# Minibinder variants against the arginine repressor

The target was the arginine repressor from Bacillota.

Target sequence: MKSKRHAMITRLIAAQNIETQEELAGILREHGFSVTQATVSRDIKELRLVKVLTSEGRYRYATVEKAEADMQERFIQMFTNCVLSVNSAGNLIVLKTIAGSASAACEAVDSLKWPEILGTIAGDNTIFLAVHDVKAVPELVRKFQKMMK

Starting binder: SYRSMRKMVRAAIRELKKGRVPVINLKEAANDFQYYRMKLGDNDEKMLEALREVKEVIRGEMTEEEYERAREELVRLLEKLERKIEEAERRQ

In silico complex, binder last:
């Protein structure tokens, strides 16, 4: 019963914008589940559901994992829009950005969790990335160039 | 469009003001602020420094006091951005 209800909730929130516990309860009842508000509230906590903002300006339920994945994708899109050039000098990679955007682009780089990068520092329009092994630099530059398309 | 940006920023403000939200929603609001600030072309240094400070707090483990301060500051930043969007809209 619970595992079937949880599977249905996961499918429903992926397929449609469900904004409230009341909506979720109503849709579950339409699918044959006998649920109270307390049951749905408990399910939300157990499934780790959160509300996230859609492009239409409305909130919807999603799992934390999906919300984090969607945020990472938006960071990468921000990188694509902001980064103007990639160059290297030894074990440093230098990213140039449009004015005021280096910190946002730097967050996108940090979200990639690439182990070859020791650390980053961002100014207004420039990011320095320290790379652990200079031999890794050419491949990292290629990866960044591919992201810039 | 300015109208679309304003709608998204207002939705974030409303959600943060309803009370305690999960940390993921604070991160989302900070990202939305940065995204819409950039689309507006606004480089207000005071707002950027305030955002940087909030993001540092959100990345770590937060005390209840730090959470409340971060949420309140995000609301303040988003409200300032909303006013700048409205101002830019009127000039068109």
């Amino acid at each position: 019963m619970k595992s079937k209800r949880h599977a249905m909730i996961t499918r429903l929130i992926a397929a449609q914008n469900i904004e409230t516990q009341e909506e979720l309860a109503g849709i579950l009842r339409e699918h044959g589940f006998s649920v109270t508000q307390a049951t749905v509230s408990r399910d939300i906590k157990e499934l780790r559901l959160v509300k996230v903002l859609t492009s239409e300006g409305r909130y919807r339920y999603a799992t934390v994992e999906k919300a984090e994945a969607d945020m990472q994708e938006r960071f990468i899109q921000m990188f694509t829009n902001c980064v103007l050039s990639v160059n290297s000098a030894g074990n440093l990679i230098v990213l140039k950005t449009i004015a005021g955007s280096a910190s946002a682009a730097c967050e996108a780089v940090d979200s990639l969790k690439w182990p070859e990068i020791l650390g980053t520092i961002a100014g207004d329009n420039t990011i320095f990335l320290a790379v652990h092994d200079v031999k890794a630099v050419p491949e990292l530059v290629r990866k960044f160039q591919k992201m810039m398309k | 469009s300015y109208r679309s940006m304003r709608k998204m920023v207002r939705a974030a403000i409303r959600e943060l003001k309803k009370g305690r939200v999960p940390v993921i929603n604070l991160k989302e609001a900070a990202n939305d602020f940065q995204y819409y600030r950039m689309k507006l072309g606004d480089n207000d240094e005071k707002m950027l420094e305030a955002l940087r400070e909030v993001k540092e707090v959100i990345r770590g483990e937060m005390t209840e006091e730090e959470y409340e301060r971060a949420r309140e500051e995000l609301v303040r930043l988003l409200e300032k951005l909303e006013r700048k969007i409205e101002e830019a809209e009127r000039r068109q």

Structures and binding changes alike came from a model's prediction for each variant, not from measurement.

## Target E107 and the strands

Trial 1 made K55N in binder helix 3, where the lysine had formed a salt bridge with target E107. The call on predicted binding: worse than the starting design, which remained the current lead. The variant could not be placed reliably. A short, neutral asparagine presumably could not replace the charge pairing.

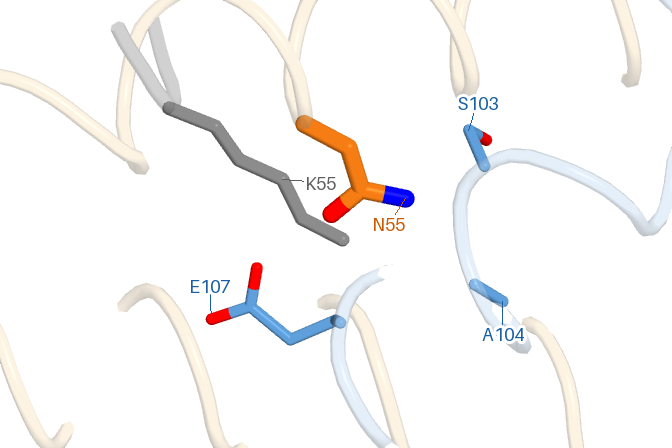
K55N near target S103, A104 and E107, with the old side chain in gray, the new one in orange and target residues in blue. Dashes in these pictures mark polar contacts in a single prediction; a bond that most other predictions lack is treated as absent in the text.

Trial 2 combined M8L, N43L and R59T. In binder helix 1, M8 had rested on target L53, T54 and S55; loop residue N43 had grazed target A99 and G100; and R59 in helix 3 had no consistent partner. The set read as a loss for predicted binding and was dropped. No dependable pose emerged. Branched leucine may have fitted less well than flexible methionine, but no mutation was tested alone.

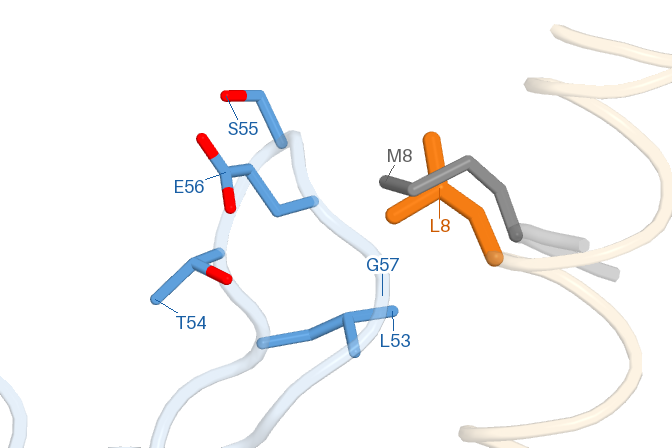
M8L beside target L53, T54 and S55.

Trial 3 made E15Y in binder helix 1, with E28Y and R37L in helix 2. E15 had lain against target Y59. E28 had touched target V52 and L53, hydrogen-bonding to the latter's backbone, and R37 had bonded to the backbone of target G100. Annotation for the set: predicted to be affinity-enhancing, making it the current lead.

Binder Y15 now covered target K51 and Y59. Y28 met target V52, A67, M71 and R74 and hydrogen-bonded to the A67 backbone, while L37 had no lasting contact. Binder K18 also no longer sat near the like charge of target K51. The tyrosines plausibly buried more surface than the glutamates had.

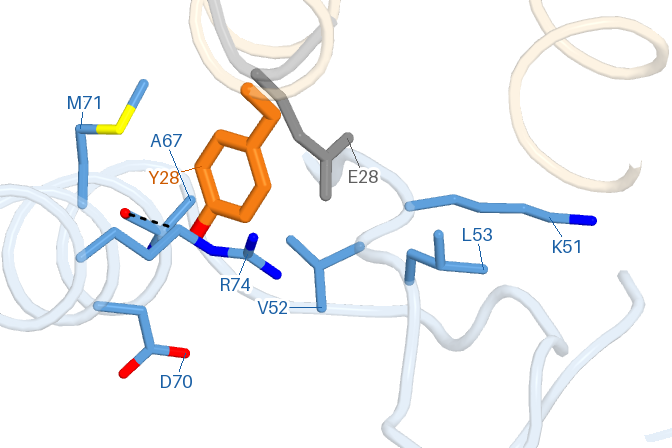
E28Y among target V52, A67, M71 and R74.

## The target's helical face

Trial 4 paired D32M and M38F in binder helix 2. D32 had formed a salt bridge with target R74, and M38 had nestled against target M78, N81 and C82. Note on this pair: predicted binding went down sharply, and neither was kept. The model found no convincing arrangement. Losing the charge pair, crowding the site with a rigid ring, or both could have been responsible.

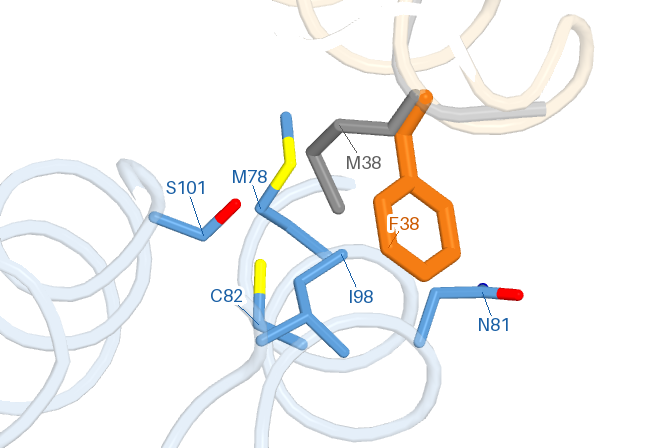
M38F laid onto the earlier design's pose, near target M78, N81 and C82.

Trial 5 made K27M and N31L in the same helix. Both original residues had brushed target M71, and N31 had also lightly touched target R74, F75 and M78. The pair probably impaired binding, by a large predicted margin, and the current lead stood. No reliable complex was modelled, and such faint contacts did not explain so large a drop.

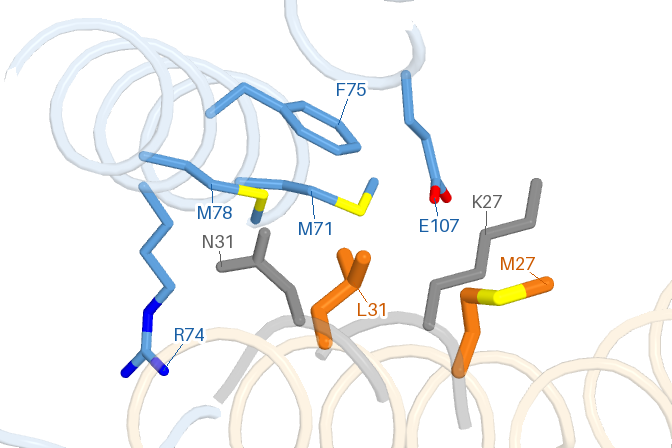
N31L and K27M with target M71, R74, F75 and M78.

## The target's strands and their surroundings

Trial 6 tested K7Y in binder helix 1, where the lysine had hydrogen-bonded to the backbone of target loop residue E56. The predicted call was worse binding, so K7 stayed. The variant's placement was uncertain. A slender, positive side chain probably suited this acidic loop better than a bulky ring.

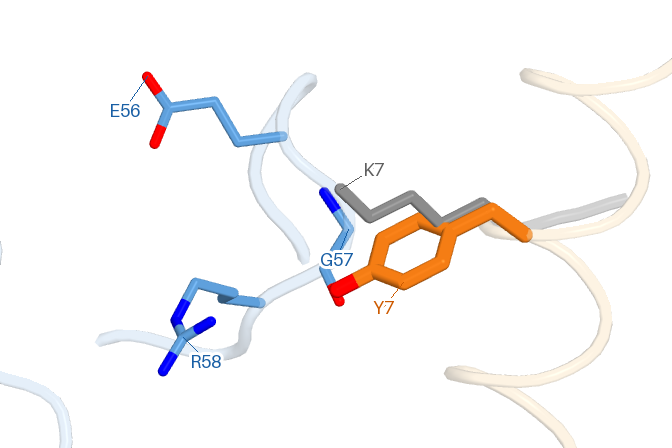
K7Y overlaid on the earlier design's pose, beside target E56, G57 and R58.

Trial 7 combined Y28F and R52Q. Binder Y28 had contacted target V52, A67, M71 and R74 and bonded to the A67 backbone, while R52 in helix 3 had skimmed target S103. As modelled, this was a loss for binding, and it was not carried forward. F28 kept target V52, A67 and M71 but lost R74 and the hydrogen bond, and Q52 had no stable partner. Either the missing hydroxyl or the missing arginine could have mattered.

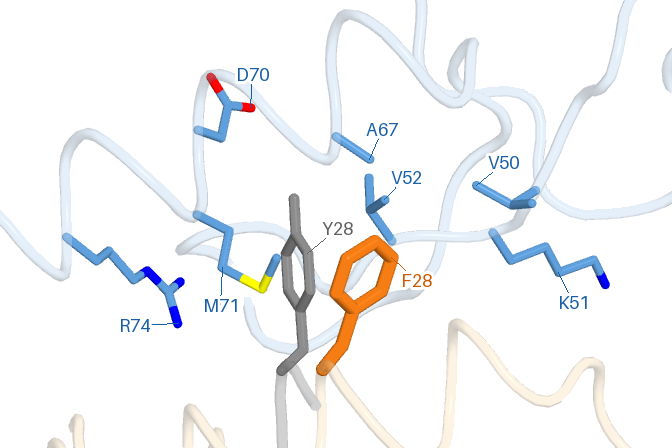
Y28F facing target V52, A67, M71 and R74.

Trial 8 made N25E in binder helix 2, where the asparagine had hydrogen-bonded to the backbone of target K51. Annotation: strongly affinity-reducing in the prediction, so N25 was retained. There was no trustworthy pose to inspect. An amide can donate a hydrogen bond to a strand's backbone, which the longer, charged glutamate presumably could not reproduce.

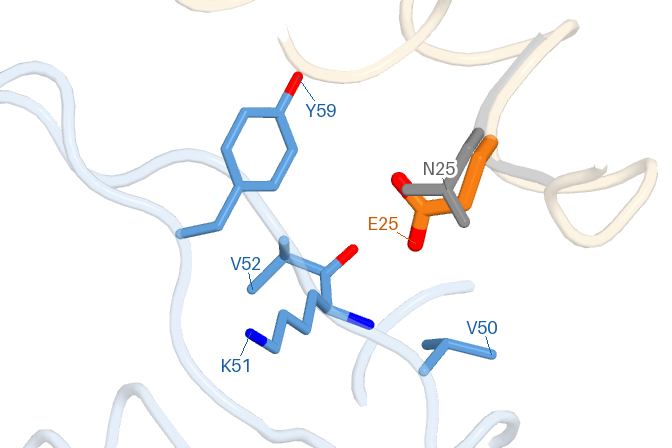
N25E laid onto the earlier design's pose, beside target V50, K51 and V52.

## The patches around target S103 and M71

Trial 9 made K55R, replacing the binder lysine that had paired with target E107. Note on K55R: predicted binding went up markedly, and the variant became the current lead.

R55 kept the salt bridge, lay against target S103 and A104, and hydrogen-bonded to S103. Binder Q34 traded its contact with target A104 for hydrogen bonds to S101 and the G100 backbone, and binder I24 took over from Y28 in packing against target A67. Arginine's broad guanidinium group probably helped by engaging the acid and the nearby serine together.

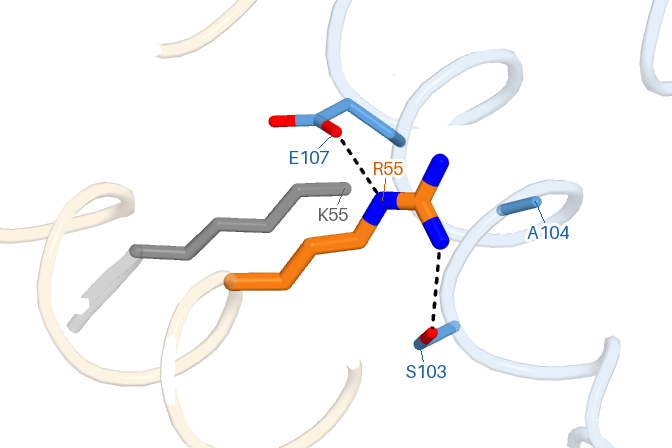
K55R with target S103, A104 and E107.

Trial 10 tested Y28E. The binder's tyrosine had touched target V52, M71 and R74 and bonded to the A67 backbone. The mutation was predicted to impair binding severely and was discarded. The model did not settle on a pose. This single reversion suggested that a carboxylate was poorly suited to the largely nonpolar patch at target V52 and M71.

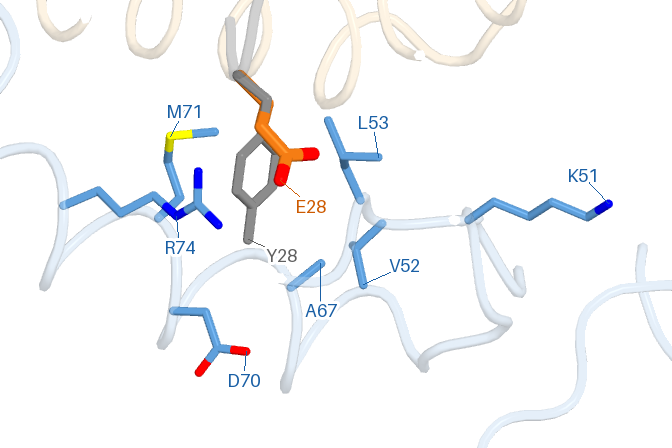
Y28E overlaid on the earlier design's pose, near target V52, A67, M71 and R74.

Trial 11 combined A11S and Y28L. A11 in binder helix 1 had only grazed target L53, G57 and Y59, and Y28 had the contacts just described. The call on predicted binding: better, so both mutations entered the current lead.

S11 hydrogen-bonded to the backbone of target G57. L28 touched only target M71, and binder M38 lost contact with target M78. The new bond may have outweighed the lost packing, or leucine may have fitted well in its own right. In this combination, position 28 did not need a ring.

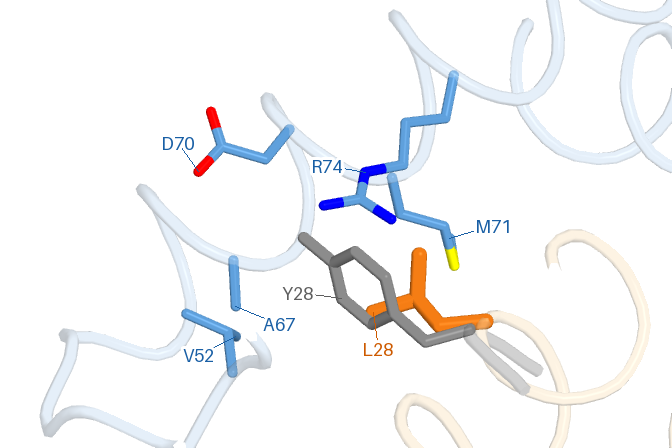
Y28L near target V52, A67, M71 and R74.

## Around target K51, Y59 and M71

Trial 12 made Y15K, N25Q and R55I. Binder Y15 had rested on target K51 and Y59, N25 had bonded to the K51 backbone, and R55 had engaged target S103, A104 and E107. The trio read as a large loss for predicted binding and was dropped.

The binder adopted a different pose: K15 bonded to target S103 and paired with E107, Q25 bonded to the target's G100 backbone, and I55 met target L53. Changing three anchoring residues together probably undermined the earlier orientation.

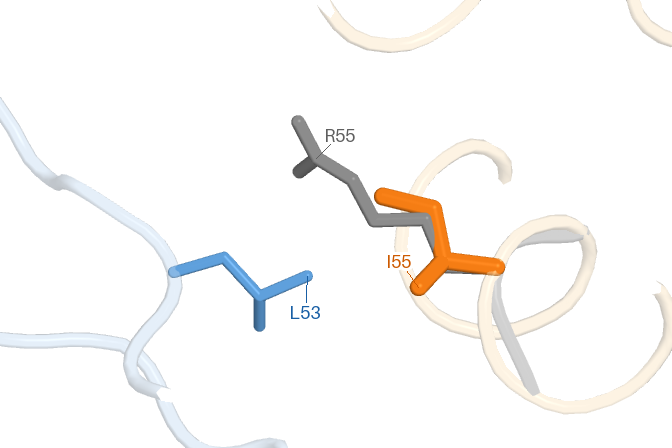
R55I near target L53, with the old binder laid onto the new pose.

Trial 13 tested K27L alone, where the binder's lysine had lain against target M71. The annotation was strongly affinity-reducing, as computed, and K27 stayed. No credible docking resulted. Both nonpolar replacements tried here appeared in poor variants, hinting that lysine's charge mattered, although its one packing contact did not show why.

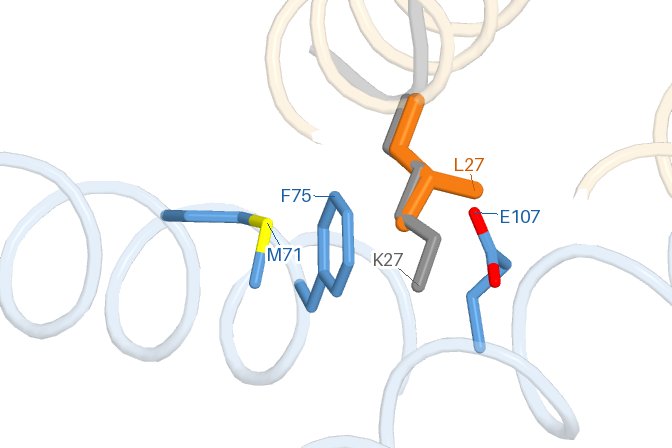
K27L laid onto the earlier design's pose, with target M71, F75 and E107.

Trial 14 combined K7E, N25F and L28V. Binder K7 had bonded to the target's E56 backbone and touched G57, N25 had bonded to the target's K51 backbone, and L28 had contacted target M71. Note on the set: expected binding fell steeply, leaving the current lead unchanged. The pose was unresolved. Repulsion from target E56, a lost strand hydrogen bond and valine's shorter reach were all possible causes.

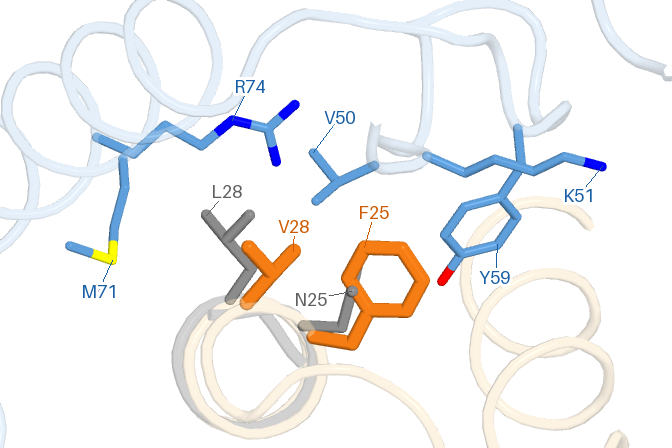
N25F and L28V overlaid on the earlier design's pose, near target V50, K51 and M71.

Trial 15 made Y15Q, replacing the binder ring that had covered target K51 and Y59. According to the prediction, Y15Q probably impaired binding greatly, and it was not kept. Q15 touched only Y59, while binder K7 lost target E56 and G57, and binder K27 lost target M71. The ring may therefore have helped seat the binder beyond its own site.

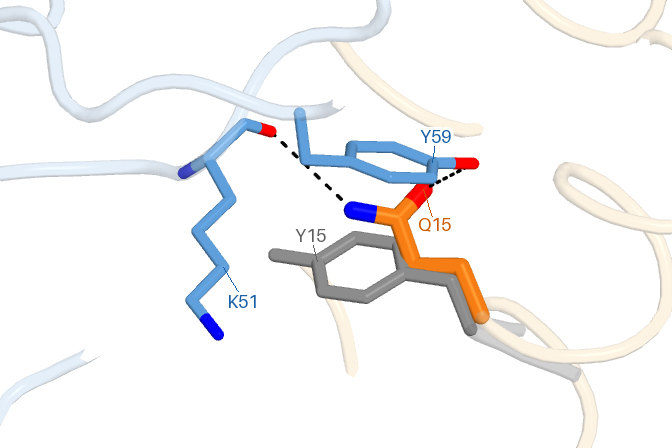
Y15Q beside target K51 and Y59.

## The interface as a whole

The best design came from trial 11 and was predicted to bind far better than the start. It differed by A11S, E15Y, E28L, R37L and K55R.

Final binder: SYRSMRKMVRSAIRYLKKGRVPVINLKLAANDFQYYLMKLGDNDEKMLEALREVREVIRGEMTEEEYERAREELVRLLEKLERKIEEAERRQ

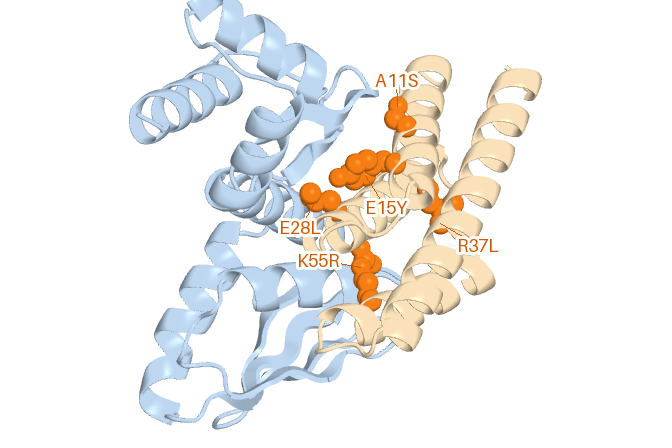
The final complex, with the target in pale blue, the binder in pale orange and side chains that differ from the start as orange spheres.

Along the target's strands and adjoining loop, the predictions favored tyrosine at binder position 15 over target K51 and Y59, with binder N25 and K7 hydrogen-bonding to the backbone. Binder S11 and M8 also fitted there, though they were tested only alongside other mutations. At target S103 and E107, the preference at binder position 55 was arginine, then lysine, then asparagine.

Against the target's helical face, the predictions favored lysine at binder position 27 and a sizeable uncharged residue, leucine or tyrosine, at 28. They also supported keeping binder D32 opposite target R74, N31 against target F75 and a flexible M38 beside target C82, on evidence from paired mutations only.

The changes they disfavored most clearly were glutamate at binder position 25 or 28, losing the ring at 15, and making the polar contact residues of helix 2 hydrophobic, even where the neighbouring target surface was nonpolar.